Student: How does an antibody grip a surface where acidic and basic side chains sit among aromatic rings and the polar backbone of a strand? That is the problem posed by this AsnC/Lrp ligand binding domain-containing transcription regulator from a Candidatus Lokiarchaeota archaeon.

The target is: MTVKALIFCKIFHSSTKRVVEQFNQISEIRKVFSLTGDYDILCEVQVENTEMLYKVFSEKIDPIEGIAKTNTHVIMKSWEK

The starting antibody Fv is: VH: QVQLQQWGAGLLKPSETLSLTCAVYGGSLSGRLWSWIRQPPGKGLEWIGEIDHSGDTNYNPSLKSRVTMSVDTSKNQFSLKVSSVTAADTAVYFCARLGSSPVAIDVWGKGTTVTVSS VL: QSVLTQPPSASGTPGQRVSISCSGSSSIIRDHDVWWYQQLPGTAPKLLIFNDSMRPSGVPDRFSGSKSGTSASLAISGLRSEDEADYYCAADLISEDLIVFGTGTKVTVL

Backbone model:
Amino acid sequence: MTVKALIFCKIFHSSTKRVVEQFNQISEIRKVFSLTGDYDILCEVQVENTEMLYKVFSEKIDPIEGIAKTNTHVIMKSWEK
Amino acid sequence: QVQLQQWGAGLLKPSETLSLTCAVYGGSLSGRLWSWIRQPPGKGLEWIGEIDHSGDTNYNPSLKSRVTMSVDTSKNQFSLKVSSVTAADTAVYFCARLGSSPVAIDVWGKGTTVTVSS
Amino acid sequence: QSVLTQPPSASGTPGQRVSISCSGSSSIIRDHDVWWYQQLPGTAPKLLIFNDSMRPSGVPDRFSGSKSGTSASLAISGLRSEDEADYYCAADLISEDLIVFGTGTKVTVL
Repeated sequence: MTVKALIFCKIFHSSTKRVVEQFNQISEIRKVFSLTGDYDILCEVQVENTEMLYKVFSEKIDPIEGIAKTNTHVIMKSWEK
Repeated sequence: QVQLQQWGAGLLKPSETLSLTCAVYGGSLSGRLWSWIRQPPGKGLEWIGEIDHSGDTNYNPSLKSRVTMSVDTSKNQFSLKVSSVTAADTAVYFCARLGSSPVAIDVWGKGTTVTVSS
Repeated sequence: QSVLTQPPSASGTPGQRVSISCSGSSSIIRDHDVWWYQQLPGTAPKLLIFNDSMRPSGVPDRFSGSKSGTSASLAISGLRSEDEADYYCAADLISEDLIVFGTGTKVTVL
């Protein structure tokens, strides 16, 4: 089964465009949102399992310069219209 | 692979200023947060603060009045100063990198022992 | 103000399971990602667990993390002599721009 997660990102000043462009190269990142409030960007990620989630973090997201911090929530259940 | 090398004076007298430097190899200061953490002998870890490449800092409130961190982007280094030291500042001091995804302190220097004479 | 409290020690014999608790005010553990670190004697800490329960590559699956309400826990199953170390929980209190380490637990293998 697949794992979905929401990644809230704080982005360093003036880095948002470059970071979003790099997010768009990552196939596991399904949606990218610009936010108001304490976080700047929200990503929805979909992977096959939690081991793959860690690999996306460590190999694809963490190398992106300009992301100061992230806060990740694994989606347990969703309801859609 | 990011690697951290750290150095500074290891023996101080009370009231002196502790000064430590950390050099970053295999990566740039920009795009990350960089930390100092200390550990008194036989005691736990205490986060001192963090700094980014532009020099913006966050300090542990318990130490904020005595701590100054700085960066030298031309040398790819960041530094710690702790003023007015006492024996309570005797500790091993670590520099470290904050990973951004996942957020965690994930790369540590080897530590520098600082002793403040009583 | 912000404190993460751990038992000062824990022990077990080889092959046993040892659990280490980490507790703070109700909002710290509930609202923030919990990290766990192993510190072998004379070395820098090493990340064992991040995001409450996830393991970095290279960390054996006998180390597991969990969180319930205001408490987090690290469990070491199949205890080995090389697991004798100090263990720290930690949290990044992002809204306060503060990182807090737990008080530390010395694990002894009998």

Tutor: Every structure and outcome here is computed, and none is measured. Numbering is sequential along each chain, and binder residues are marked heavy or light. Each design is compared with the best so far, the working design.

Student: Do heavy p.Leu33Lys and light p.Met54Phe leave binding better or worse?

Tutor: Worse, by prediction. Heavy Leu33 lies against target Phe12 and Lys69, and light Met54 against target Leu53. The variant has no reliable placement on the target. A lysine near target Lys69 could be repelled, but either swap may be responsible.

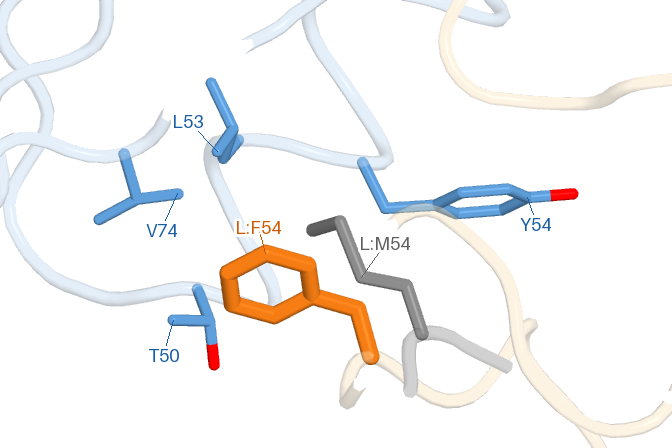
Light p.Met54Phe, with the old side chain gray, the new one orange, and target Leu53, Tyr54 and Val74 blue. Only one of the repeated predictions is pictured each time, with dashes for its possible hydrogen bonds; only those that persist from model to model count as bonds in the text.

Student: Is heavy p.Arg32Asn with light p.Phe50Tyr an improvement?

Tutor: No, it's a predicted step backward. Heavy Arg32 forms a salt bridge with target Asp62 and hydrogen-bonds to its backbone, while light Phe50, in the framework, rests on target Tyr54. The new arrangement is too uncertain to read. Losing the positive charge plausibly hurts, though the tyrosine may contribute.

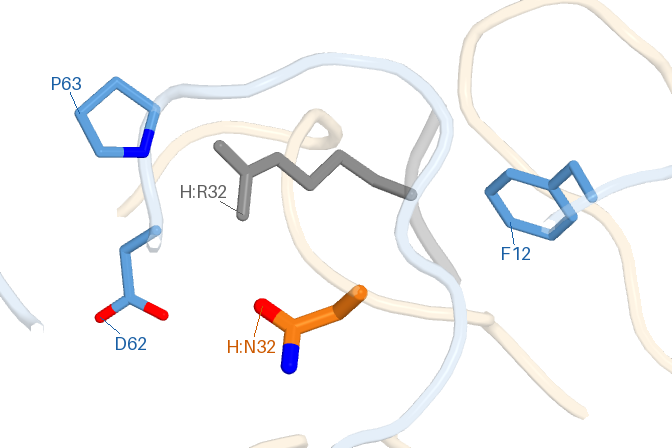
Heavy p.Arg32Asn beside target Phe12, Asp62 and Pro63.

Student: Choose a label for heavy p.Asp52Tyr with light p.Asp33Asn: beneficial, detrimental or neutral.

Tutor: Neutral, as modelled. Heavy Tyr52 meets target Phe12, as the aspartate does. Light Asp33 only grazes the target, whereas its replacement hydrogen-bonds to target Asn71 and the backbone of Thr72. However, a bond between the backbones of heavy Ser100 and target Thr70 disappears, perhaps offsetting the gain. Neither swap is kept.

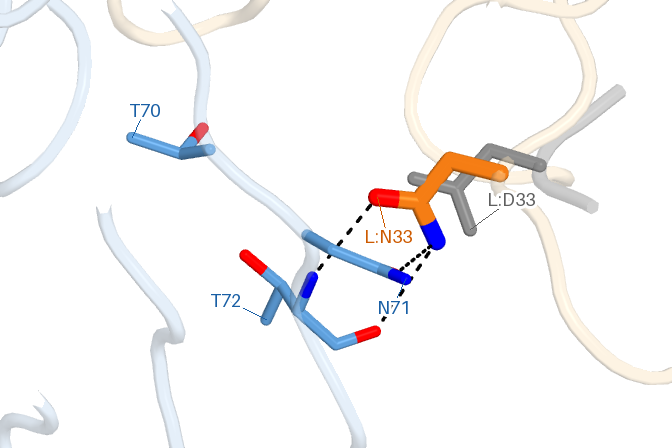
Light p.Asp33Asn beside target Thr70, Asn71 and Thr72.

Student: Does heavy p.Pro102Leu hold the target more tightly?

Tutor: Seemingly not; its predicted grip stays similar. This CDR-H3 proline skims target Phe57 and Thr70, while leucine settles against target Tyr54 and Phe57. Meanwhile, heavy Ser100 loses its bond to the backbone of target Ile67, and heavy Val103 leaves target Lys69. It looks like an even trade, and proline stays.

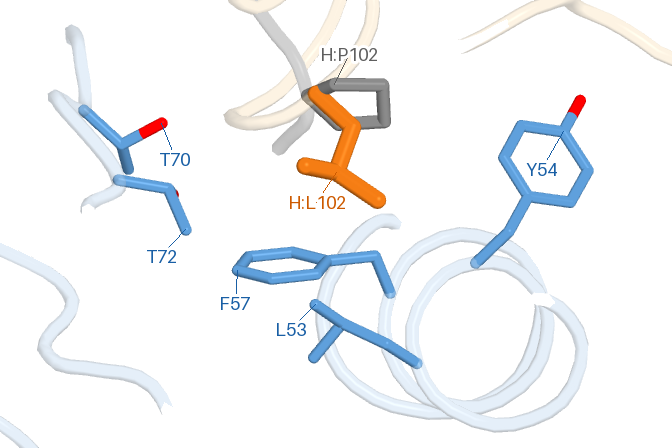
Heavy p.Pro102Leu near target Tyr54, Phe57 and Thr70.

Student: Tell me whether heavy p.Asp52Leu binds better or worse than the working design.

Tutor: Worse, in the prediction. The aspartate sits against target Phe12, and leucine might seem a natural partner for that ring, but no dependable complex emerges. The contacts don't explain why.

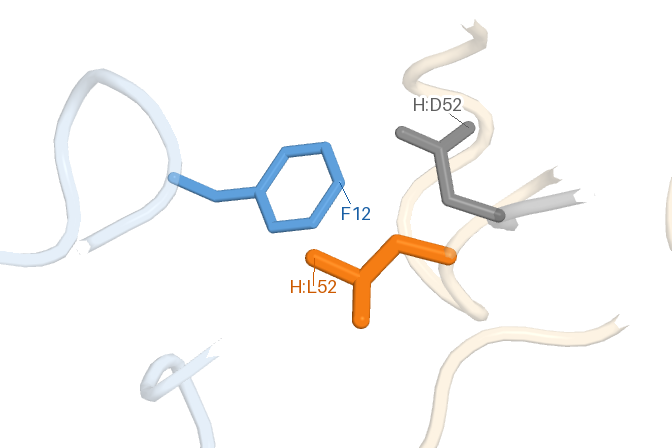
Heavy p.Asp52Leu beside target Phe12.

Student: Does heavy p.Val103Asn with light p.Asp33Asn improve on the working design?

Tutor: Yes, a large predicted improvement. Heavy Asn103 keeps valine's packing against target Lys69 and Thr70 and adds a hydrogen bond to the latter's backbone. Light Asn33 again turns a glancing contact into bonds with target Asn71 and the Thr72 backbone. Amides both donate and accept hydrogen bonds, which probably suits this strand. Neither swap appears alone, so the credit belongs to the pair, and both carry forward.

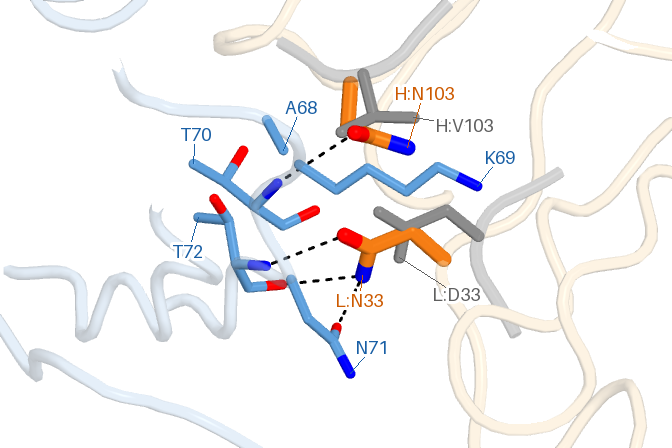
Heavy p.Val103Asn and light p.Asp33Asn along target Ala68 to Thr72.

Student: Is heavy p.Leu98Phe beneficial, detrimental or neutral?

Tutor: Detrimental, by a wide computed margin. Either side chain lies against target Lys69, but with phenylalanine, heavy Ser100 loses its backbone bonds to target Asp62 and Thr70, and light Asn33 loses its bond to target Thr72. The bulkier ring may push neighbouring loops out of position.

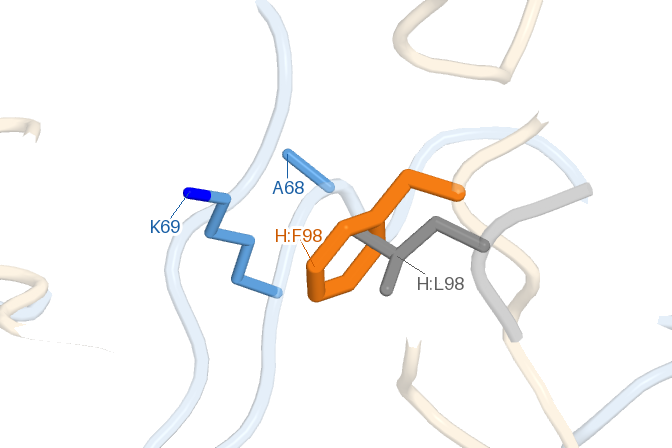
Heavy p.Leu98Phe beside target Ala68 and Lys69.

Student: Does heavy p.Asp52Ile tighten the hold?

Tutor: Seemingly not; the modelled grip is much the same, so aspartate stays. Isoleucine simply takes over the contact with target Phe12. Hydrophobicity here brings no evident reward, and why isoleucine is tolerated when leucine fares worse in the earlier design remains unclear.

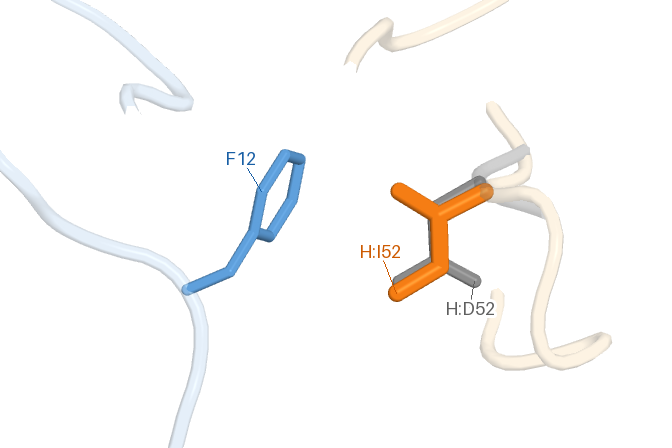
Heavy p.Asp52Ile beside target Phe12.

Student: Does heavy p.Ser101His leave binding better or worse?

Tutor: Worse, as predicted. Serine touches target Phe57 and Ile61, and its backbone bonds to target Asp62. Histidine reaches further, to target Ile7, Thr70 and Thr72, and hydrogen-bonds to that Thr70. But target Asp62 loses its bonds to the backbone at heavy 100 and 101, its salt bridge with heavy Arg97 and its packing with heavy Arg32. Making room for the ring may cost more than it gains.

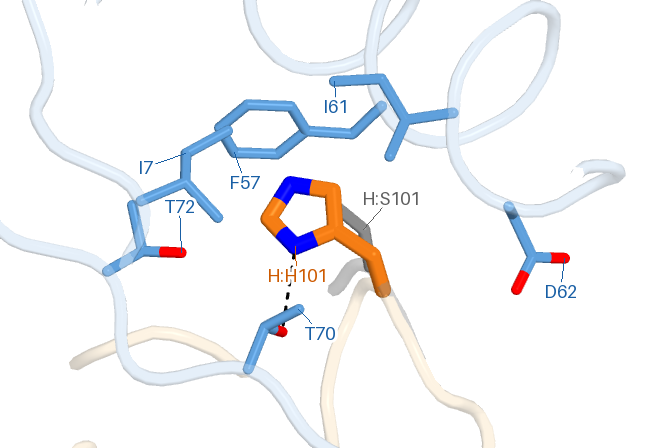
Heavy p.Ser101His among target Ile7, Phe57, Ile61, Asp62, Thr70 and Thr72.

Student: Is heavy p.Asn103Thr with light p.Asp97Ser an improvement?

Tutor: No, it's predicted to be on par, and neither is kept. Threonine, like asparagine, bonds to the backbone of target Thr70, suggesting that either small polar side chain can serve. Light Asp97 only brushes target Lys10, and serine finds no lasting partner. Heavy Ser100 gains a bond to target Ile67 while some contacts with target Asp62 lapse.

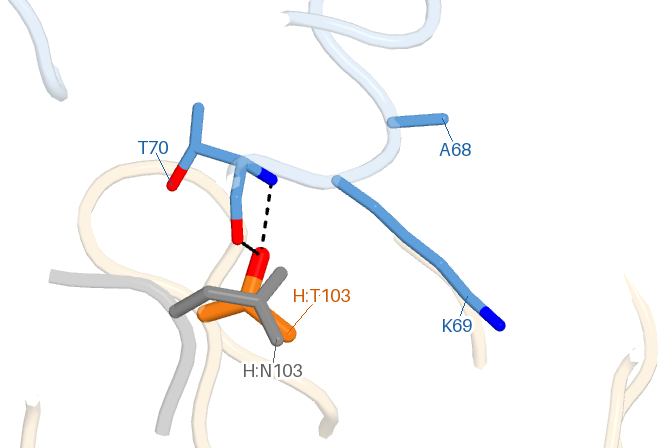
Heavy p.Asn103Thr beside target Ala68, Lys69 and Thr70.

Student: Which label fits heavy p.Gly99Asp: beneficial, detrimental or neutral?

Tutor: Neutral, by computation. Glycine hardly meets target Asp62, whereas aspartate puts a like charge close to it, and the salt bridge from heavy Arg97 goes. New bonds from heavy Ser100 to target Ile67 and from heavy Asn103 to target Thr70 may compensate. Glycine stays.

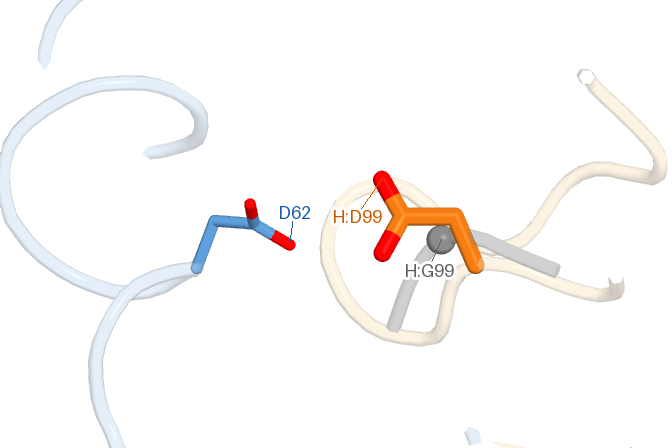
Heavy p.Gly99Asp beside target Asp62.

Student: Does heavy p.Gly31Ala hold on more tightly?

Tutor: Seemingly not; the expected grip stays similar. Like glycine, alanine in this CDR-H1 position only skirts target Phe12, Glu65 and Ile67, so a methyl group is probably too short to matter. Some bonds to target Asp62 drop out without apparent cost, and the working design is unchanged.

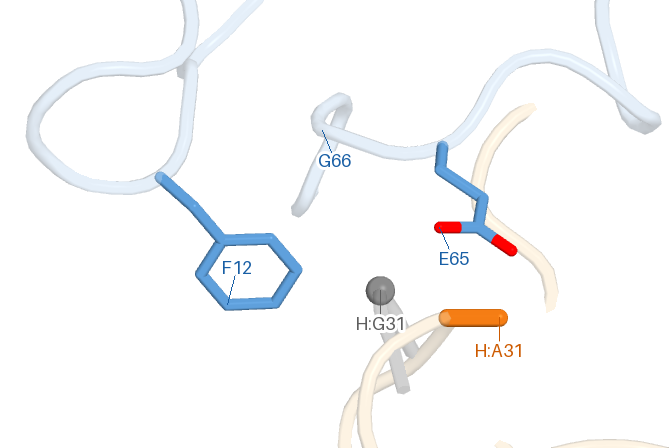
Heavy p.Gly31Ala near target Phe12, Glu65 and Gly66.

Student: Tell me whether heavy p.Gly31Leu with heavy p.Ser101Gly binds better or worse.

Tutor: Better, according to the prediction. Heavy Leu31 lies against target Phe12, Glu65 and Gly66, which glycine scarcely reaches. Heavy Gly101 gives up serine's packing but keeps the backbone bond to target Asp62, and heavy Pro102 shifts its contact from target Tyr54 to that aspartate. Leucine may fill a gap while glycine lets CDR-H3 adjust, but their effects can't be separated. Both carry forward.

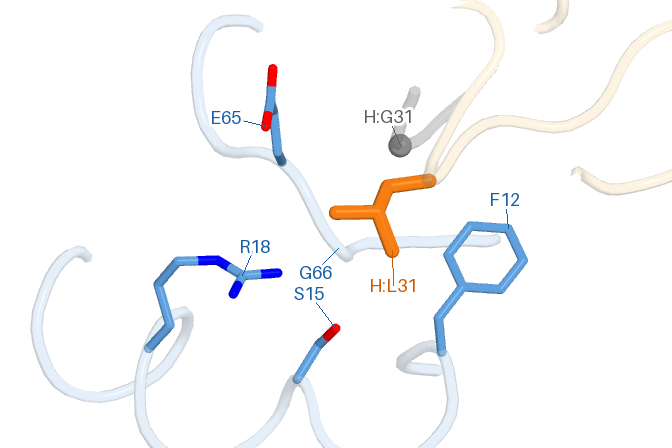
Heavy p.Gly31Leu among target Phe12, Ser15, Arg18, Glu65 and Gly66.

Student: Is heavy p.Asp106Asn an improvement over that working design?

Tutor: Yes, a predicted improvement. Heavy Asp106 holds a negative charge near target Asp62. Asparagine is about the same size but uncharged, and hydrogen-bonds to it, so repulsion likely gives way to attraction. Heavy Leu31 and Arg32 also gain bonds to the target backbone, at Gly66 and Pro63 respectively. The swap is kept.

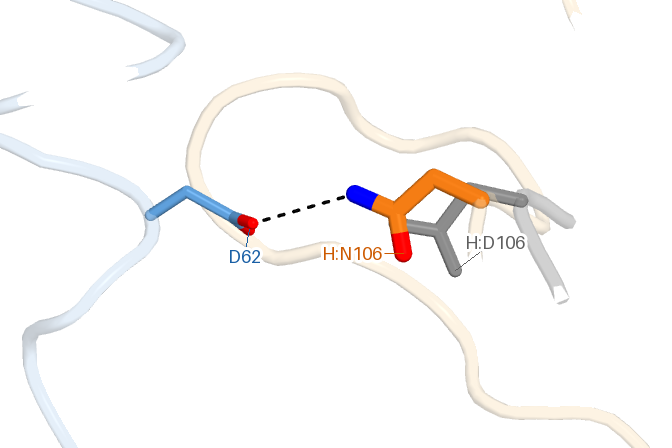
Heavy p.Asp106Asn beside target Asp62.

Student: Would you call heavy p.Leu33Val beneficial, detrimental or neutral?

Tutor: Neutral, as modelled. Leucine spans target Phe12, Ala68 and Lys69, while the shorter valine reaches only the alanine. The extra reach seems dispensable in this design, but with no gain, leucine stays.

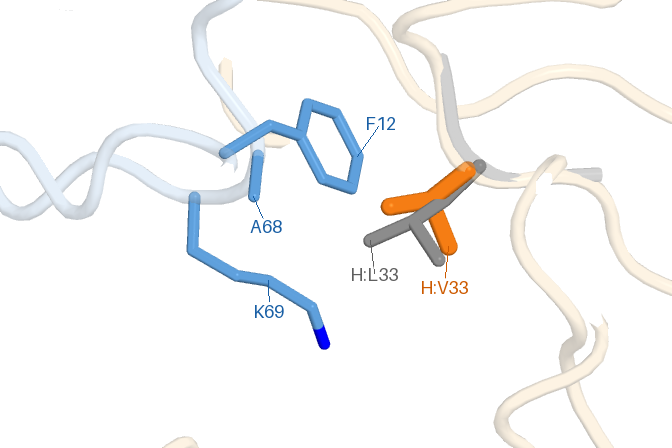
Heavy p.Leu33Val near target Phe12, Ala68 and Lys69.

Student: Which design comes out best overall?

Tutor: The one carrying heavy p.Gly31Leu, p.Ser101Gly, p.Val103Asn and p.Asp106Asn with light p.Asp33Asn. It is predicted to bind far better than the start, with a confidently modelled interface.

Its sequence is: VH: QVQLQQWGAGLLKPSETLSLTCAVYGGSLSLRLWSWIRQPPGKGLEWIGEIDHSGDTNYNPSLKSRVTMSVDTSKNQFSLKVSSVTAADTAVYFCARLGSGPNAINVWGKGTTVTVSS VL: QSVLTQPPSASGTPGQRVSISCSGSSSIIRDHNVWWYQQLPGTAPKLLIFNDSMRPSGVPDRFSGSKSGTSASLAISGLRSEDEADYYCAADLISEDLIVFGTGTKVTVL

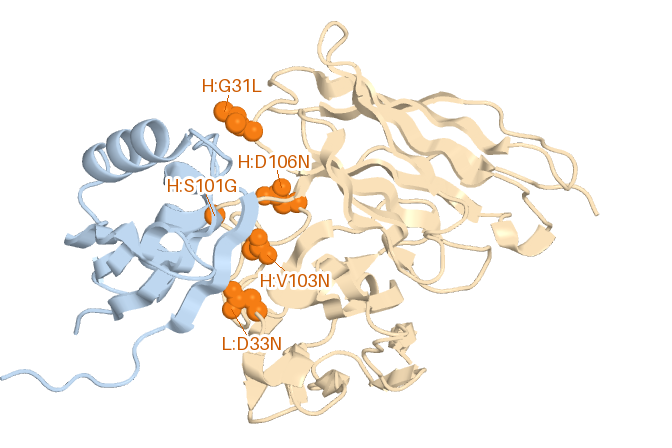
The whole final complex, with the target pale blue, the binder pale orange and side chains that differ from the start as orange spheres.

Student: So what does this target want from a binder?

Tutor: Around target Asp62, the predictions favor positive charges and hydrogen-bond donors: heavy Arg32, Arg97, Asn106 and the CDR-H3 backbone. Along target Thr70 to Thr72, they favor small, uncharged polar side chains at heavy 103 and light 33, taken together. Target Lys69 pairs with the acids heavy Glu50 and light Asp92, though no swap probes these, and rests against aliphatic residues at heavy 33 and 98. Light Phe50 and Met54 give hydrophobic cover to target Tyr54 and Phe57, and leucine at heavy 31, reaching target Phe12, is favored in combination with glycine at heavy 101.

The predictions argue against bulky rings at heavy 98 or 101, an acid at heavy 106 and leucine at heavy 52. Less certainly, since those swaps come paired, they discourage removing heavy Arg32 or placing lysine at heavy 33. Overall, they favor satisfying the target's aspartate and strand backbone without crowding CDR-H3.